User: The target is a YgjP-like metallopeptidase domain-containing protein from Pseudomonadota, and the binder is a 73-residue minibinder. I'd like to learn what makes a design better here.
Target sequence: MPHRIKGDSTRLRGVVAKRDGVVIVPGGAEHLPRRLADFLKAEARREIGQRAAAKSAELGRPIAAVTLRDTRTRWGSCNAKGRIAFSWRLILAPEFVLDYVVAHEVAHLAELNHGPRFWKLCAGLTNSDIKTARAWLKRHGGELHAYG
Starting binder sequence: MKREAEELLQELITLLEKYPGKEYEILKVAYKLYKSLKNEGDDSPEQKFLEMMVKYIIERYAPKLGISYENLF

The two are predicted to dock like this:
Amino acid sequence: MPHRIKGDSTRLRGVVAKRDGVVIVPGGAEHLPRRLADFLKAEARREIGQRAAAKSAELGRPIAAVTLRDTRTRWGSCNAKGRIAFSWRLILAPEFVLDYVVAHEVAHLAELNHGPRFWKLCAGLTNSDIKTARAWLKRHGGELHAYG
Amino acid sequence: MKREAEELLQELITLLEKYPGKEYEILKVAYKLYKSLKNEGDDSPEQKFLEMMVKYIIERYAPKLGISYENLF
């Protein structure tokens, strides 16, 4: 189905169901899942950002930057400069899993290695059961990365 | 995705974007959509991801309203 021509601003292929305040969106139904994903990406940015900031303040170590990405191989990362990245797909995990991953990456602001000091810091930054959260990620993480 | 699911998905998006305070309506539409998608039996990666996103909405909203989502499935 062709989209609306001119300036690449829109495609006109079908009709979105009309509701109060709804704008007619060009194109067929395939764009609707992307709009829902865009909504969830915004939710992820807000929720992950808030949790990261709160844990950074609790730890007493600043975050240089938080970035959300659409990665298919890892849930988060933190470099030596304090730049932290997360997969937006983390929002689809249970809250306790999301909280654990944020705590994990924030703990890297103080400890780069996964030694006993790191795990003590991580456990202090989250109320989540770390063992349960890691098990959940092992069982379900591939599914979240496989789709989309 | 069939017409029923398409209409429900559009309704869900409209509620989320324009009427976020209508939490009960959001939950009801998300539940109907989830069931509609499951009834289609489409195992494509795209449809499975859509099902995951809708399930997330249900799991987020039901506890906020004090509603057990077992009763919604």
């Amino acid at each position: 189905m062709p989209h609306r021509i001119k300036g690449d601003s829109t495609r006109l292929r079908g009709v979105v169901a009309k509701r109060d305040g709804v704008v007619i969106v060009p194109g067929g139904a395939e764009h609707l899942p992307r709009r829902l994903a865009d909504f969830l990406k915004a939710e992820a940015r807000r929720e992950i950002g808030q949790r990261a900031a709160a844990k950074s303040a609790e730890l007493g170590r600043p975050i240089a930057a938080v970035t959300l990405r659409d990665t298919r191989t890892r849930w988060g990362s933190c470099n030596a400069k304090g730049r932290i990245a997360f997969s937006w797909r983390l929002i689809l995990a249970p809250e306790f899993v999301l909280d654990y991953v944020v705590a994990h990456e924030v703990a890297h602001l103080a400890e780069l290695n996964h030694g006993p000091r790191f795990w003590k810091l991580c456990a202090g930054l989250t109320n989540s059961d770390i063992k349960t959260a890691r098990a959940w990620l092992k069982r379900h993480g591939g599914e979240l990365h496989a789709y989309g | 995705m069939k017409r029923e699911a398409e209409e429900l998905l559009q309704e869900l998006i409209t509620l989320l974007e324009k009427y976020p305070g209508k939490e009960y309506e959001i939950l009801k539409v998300a539940y109907k959509l989830y069931k509609s998608l499951k009834n289609e039996g489409d195992d494509s990666p795209e449809q499975k991801f859509l099902e995951m996103m809708v399930k997330y909405i249900i799991e987020r909203y039901a506890p906020k309203l004090g509603i057990s989502y077992e009763n919604l499935f």
How does the starting design sit?

Model: Two binder helices do the work. Helix 1 lays L9, Q10, I13 and L16 along target residues L32, P33, R35 and F39, and its E17 forms a salt bridge with target R35. Helix 3 brings F49 to target W88, R89, L92, Y147 and G148, M52 to E143, L144 and Y147, and M53 to L36, A37 and L40. Further along, binder Y56 meets target L40, I91 and L92, and R60 pairs with E47. Keep in mind that every structure and every verdict on binding here comes from a model; none has been measured.

User: Trial 1 is E to M at position 59. E59 is on helix 3 of the binder and has no steady contact with the target. What does the mutation do?

Model: It is a better predicted binder than the starting design, so E59M becomes the current lead. M59 just reaches target W136 and H140, and the modelled pose shifts. Binder K55 now packs on target E143, and E17 on F39, while F49 lets go of R89 and L92. A plausible reason is that a nonpolar side chain suits the neighbourhood of W136 better than a charged one, though the shift in pose clouds that.

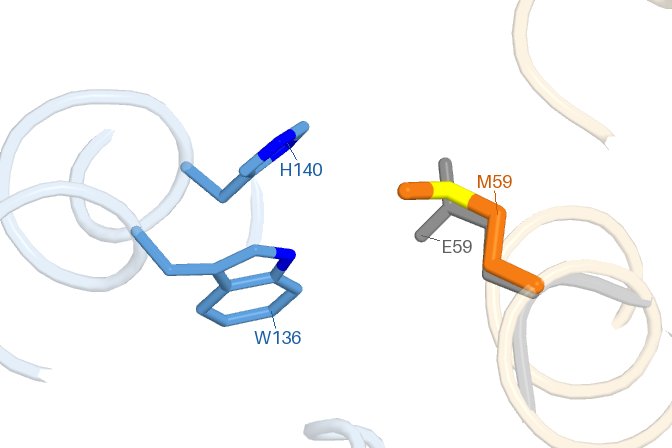
E59M, with the old side chain in gray, the new one in orange and target residues W136 and H140 in blue. Each close-up shows one of several predicted models, with close polar atoms joined by dashes; the description keeps to bonds found in a majority of the models.

User: Trial 2 goes to the start of helix 1: E to Q at position 6. E6 packs on target A29. Does its charge matter?

Model: Apparently not much: the mutation scores level with the current lead, which stays. Q6 still packs on A29. The likely reason is that this contact doesn't depend on charge, since A29 offers no charged partner.

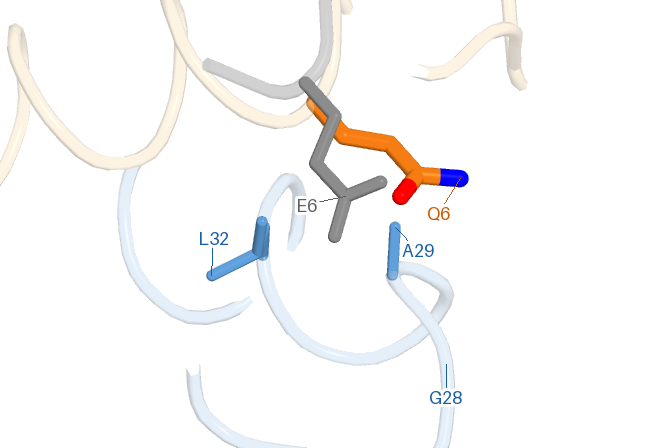
E6Q, shown with target residues G28, A29 and L32.

User: Trial 3 is Q to S at position 10, also on helix 1. Q10 packs on target L32. What happens with a shorter polar side chain?

Model: The predictions can't separate it from the current lead, which is kept. S10 only grazes L32. Presumably Q10's contact adds little, as L32 is also covered by binder L9 and I13.

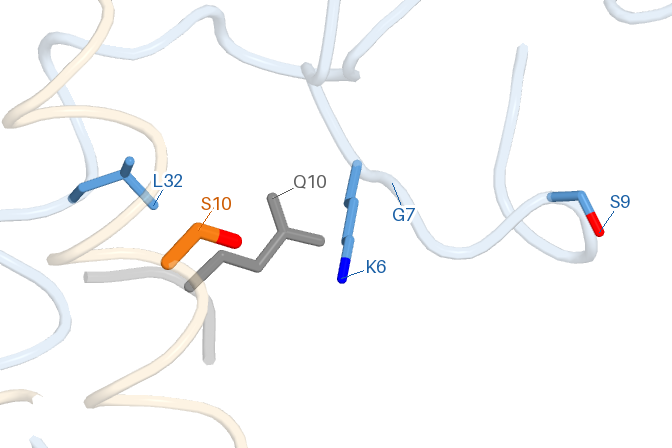
Q10S, shown with target residues K6, G7, S9 and L32.

User: Trial 4 is P to I at position 63, towards the end of helix 3. P63 makes no steady contact with the target. What changes?

Model: The mutation is predicted to stabilize the complex relative to the current lead and takes its place, so the lead now carries E59M and P63I. I63 packs on target P94, M59 packs more firmly on W136, and binder K64 forms a salt bridge with target E95. The gain probably comes from new nonpolar contact, perhaps helped by removing a proline, which fits poorly within a helix.

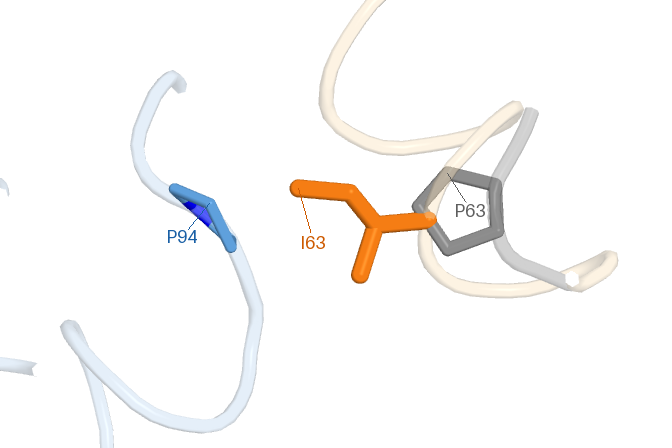
P63I, shown with target residue P94.

User: Trial 5 is L to P at position 16, in helix 1. L16 packs on target F39. How does proline fare?

Model: It scores far below the current lead, which stands. The model can't place this variant with confidence, so its contacts can't be read. The likely reason is that proline disrupts the helix that presents this whole side of the binder.

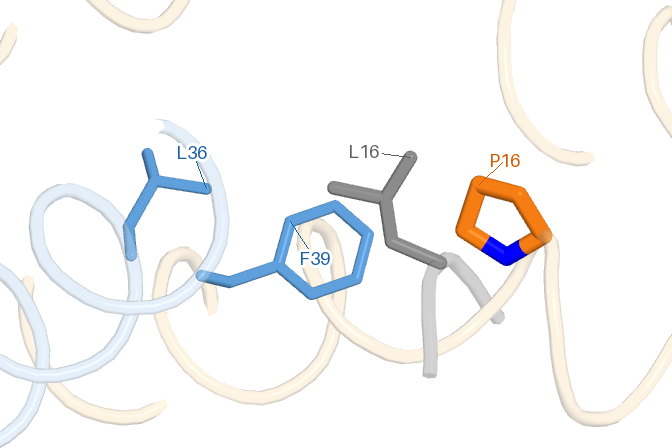
L16P, laid onto the earlier design's pose, with target residues L36 and F39.

User: Trial 6 returns to position 6, now E to L. In the current lead, E6 still packs on target A29. Does a greasy side chain change things?

Model: There is no real difference in the predictions, and the current lead remains. L6 packs on A29, just as E6 and Q6 do. Charged, polar and nonpolar side chains all give much the same result, so this edge contact seems to have little influence.

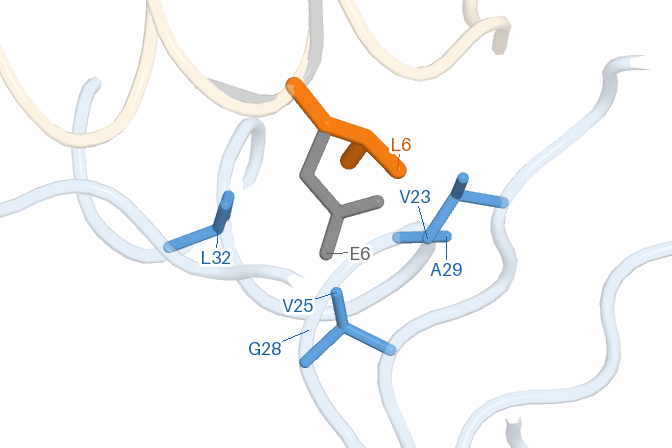
E6L, shown with target residues V23, V25, G28, A29 and L32.

User: Trial 7 is F to G at position 49, on helix 3. In the current lead, F49 packs on target W88, Y147 and G148. What if the ring is removed?

Model: The result is a poorer predicted binder, so F49 stays in the current lead. G49 has only a faint contact with Y147, and those with W88 and G148 are gone. The simplest inference is that losing a large aromatic side chain between two aromatic target residues costs nonpolar contact.

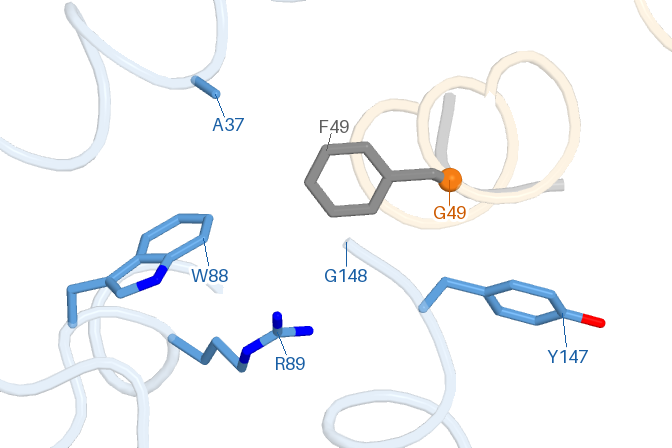
F49G, shown with target residues A37, W88, R89, Y147 and G148.

User: Trial 8 is K to M at position 55, on helix 3. K55 packs on target E143 and forms a salt bridge with it. Can methionine stand in?

Model: Not according to the model: the mutation is predicted to destabilize the complex strongly, and the current lead is unchanged. M55 has no steady target contact. The pose shifts too, and binder Y56 loses its packing on W136 and its H-bond to H140. Methionine has no charge to pair with E143, which probably explains part of the drop.

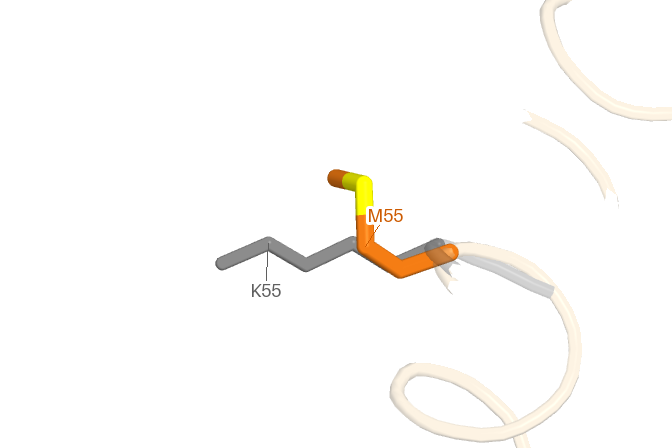
K55M, with no target residue close enough to be drawn.

User: Trial 9 is M to D at position 53, on helix 3. M53 packs on target L36, A37 and L40. What does an acidic residue do there?

Model: It scores far below the current lead, so M53 is kept. D53 does form a salt bridge with target R89, but its packing on L36, A37 and L40 is gone. Nearby, F49 loses W88, and M52 loses L92 and L144. A charged group is likely a poor match for a nonpolar patch, and the new salt bridge doesn't make up for it.

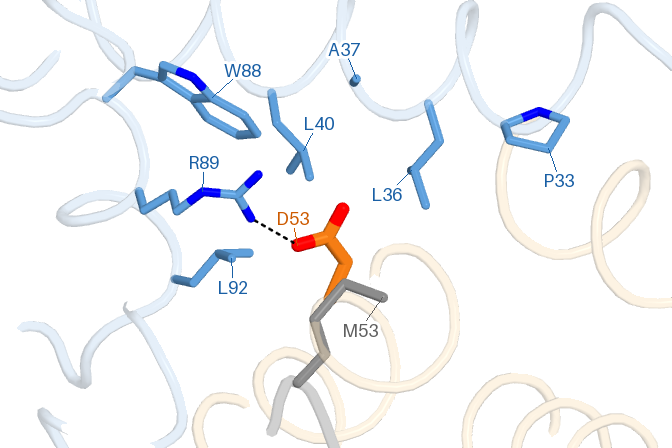
M53D, shown with target residues P33, L36, A37, L40, W88, R89 and L92.

User: Trial 10 is Y to K at position 56, on helix 3. In the current lead, Y56 packs on target L92, W136, H140, E143 and L144, with H-bonds to H140 and E143. Could lysine replace it?

Model: The swap is a poorer predicted binder, and the current lead holds. K56 keeps only L92 and gains an H-bond to the backbone of A93. The pose shifts, and K55 no longer packs on E143. Lysine is polar but lacks an aromatic ring, so it likely can't match tyrosine's mix of packing and H-bonding.

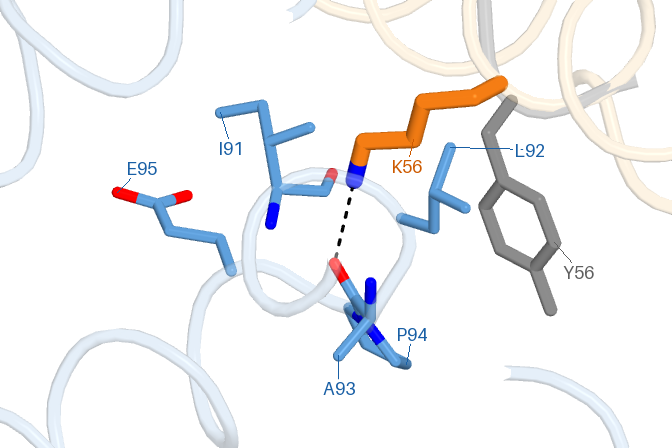
Y56K, shown with target residues I91, L92, A93, P94 and E95.

User: Trial 11 goes back to position 55, this time K to Y. K55 has its packing and salt bridge with target E143. Would an aromatic residue work?

Model: It is predicted to destabilize the complex by a wide margin, leaving the current lead in place. Y55 makes no steady contact with the target, and neighbouring Y56 stops packing on E143. As with methionine, the positive charge facing E143 is missing.

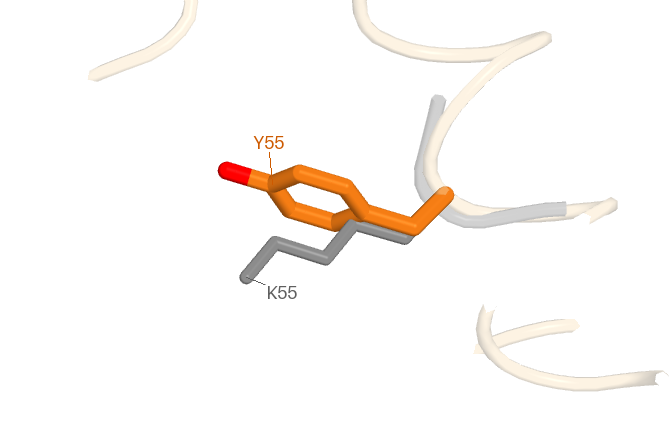
K55Y, with no target residue close enough to be drawn.

User: Trial 12 is L to M at position 16, on helix 1, where L16 packs on target F39. How does this one compare?

Model: It comes out even with the current lead, which doesn't change. M16 still packs on F39. Both side chains are nonpolar and suit a helix, which probably explains the tie.

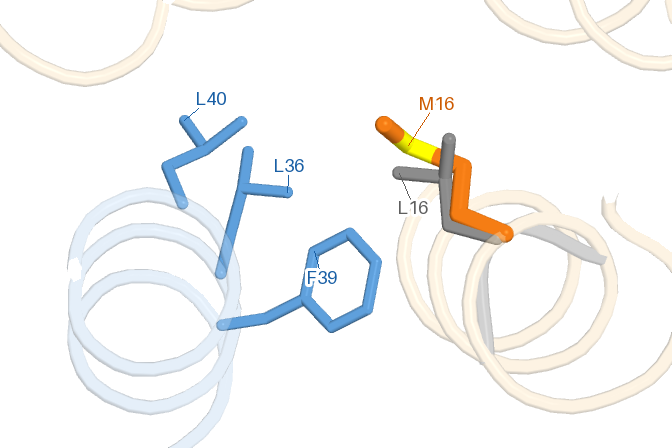
L16M, shown with target residues L36, F39 and L40.

User: Trial 13 is K to D at position 55, so the charge is reversed. The old residue is again K55, paired with target E143. What follows?

Model: The variant scores far below the current lead, which survives. D55 has no steady target contact, the pose shifts, and Y56 loses W136. Here two negative charges would face each other, so repulsion is a reasonable inference.

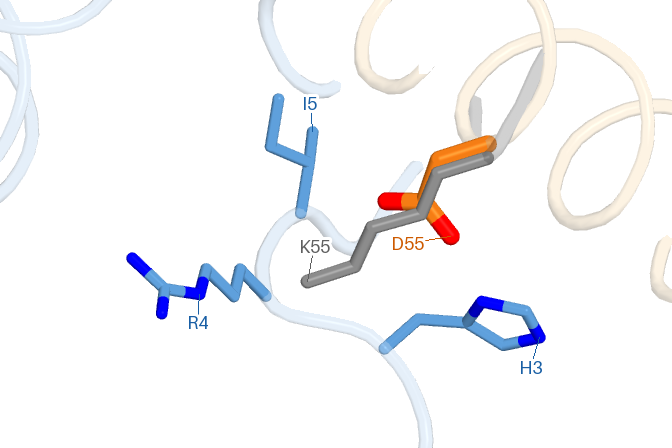
K55D, shown with target residues H3, R4 and I5.

User: Trial 14 is L to V at position 9, on helix 1. L9 packs on target L32, P33 and L36. Does a smaller nonpolar side chain hold up?

Model: The model rates it about equal to the current lead, which is retained. V9 keeps L32 but loses P33 and L36, and I13 loses L32. In partial exchange, binder E6 packs on L32 and M53 on P33. Those neighbouring contacts may offset the loss.

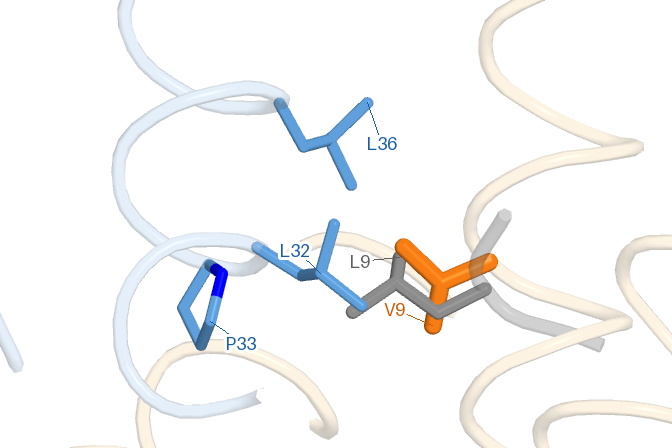
L9V, shown with target residues L32, P33 and L36.

User: Trial 15 is M to A at position 52, on helix 3. M52 packs on target L92, E143, L144 and Y147. What if it is cut short?

Model: This is a much poorer predicted binder, so the current lead keeps M52. A52 has no steady target contact. K55 stops packing on E143, M59 on H140, and the K64 salt bridge with E95 is lost. Alanine is probably too small to fill the space that methionine occupies.

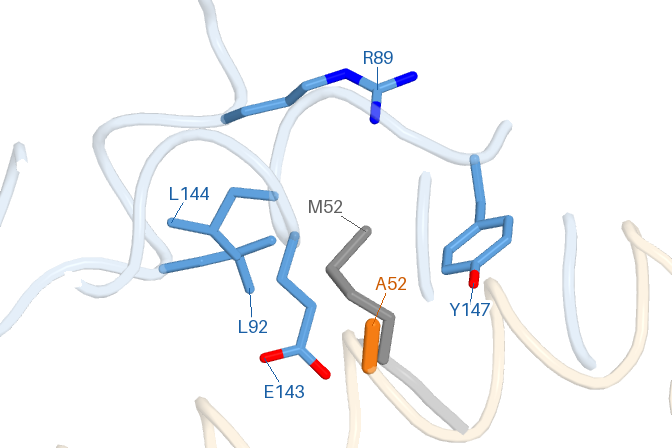
M52A, shown with target residues R89, L92, E143, L144 and Y147.

User: Trial 16 is Q to A at position 10, on helix 1, where Q10 packs on target L32. What does alanine do?

Model: Its score is indistinguishable from that of the current lead, which stays. A10 has only a slight contact with L32. Serine gave the same picture, so Q10's side chain seems to matter little.

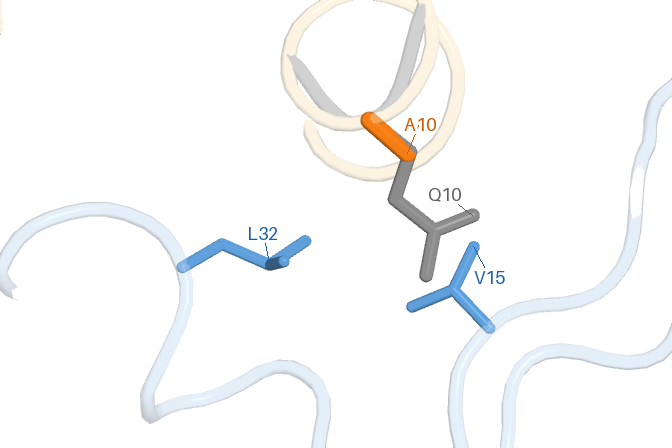
Q10A, shown with target residues V15 and L32.

User: That was the last trial. Which design comes out on top, and what does this target want from a binder?

Model: The best design is the starting binder with E59M and P63I, and it is predicted to bind far better than the start.
Final binder sequence: MKREAEELLQELITLLEKYPGKEYEILKVAYKLYKSLKNEGDDSPEQKFLEMMVKYIIMRYAIKLGISYENLF

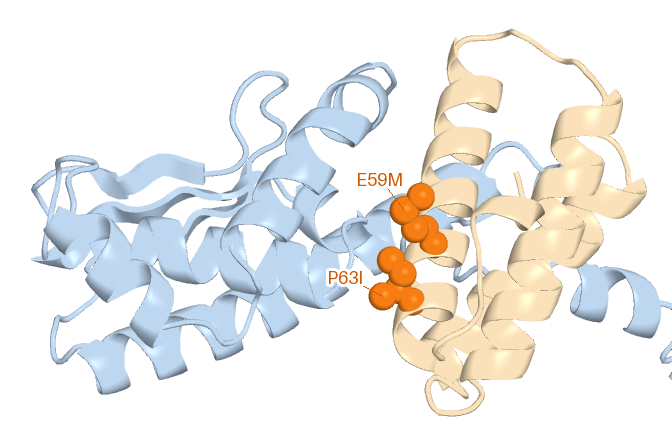
The whole final complex, with the target in pale blue, the binder in pale orange and the side chains that differ from the start as orange spheres.

Model: The predictions favor putting the most care into helix 3. Position 49 wants a large aromatic residue near target W88 and Y147; glycine is too little. Positions 52 and 53 want sizeable nonpolar side chains, against L92, L144 and Y147 and against L36, A37 and L40 respectively. Avoid trimming the first to alanine or putting an acid at the second. Position 55 wants a positive charge for E143, since methionine, tyrosine and aspartate all fail badly there. Position 56 favors tyrosine, which both packs and H-bonds around H140 and E143, over lysine.

Nonpolar residues at 59 and 63 are favored near W136 and P94, though each was tried only once, and the first came with a shift in pose.

Helix 1 is more forgiving. Positions 6 and 10 tolerate every change tried, and position 9 accepts leucine or valine against L32. Position 16 accepts leucine or methionine against F39, but proline should be avoided. The salt bridges from E17 to target R35 and from R60 to target E47 look sensible to keep, but no trial tests them.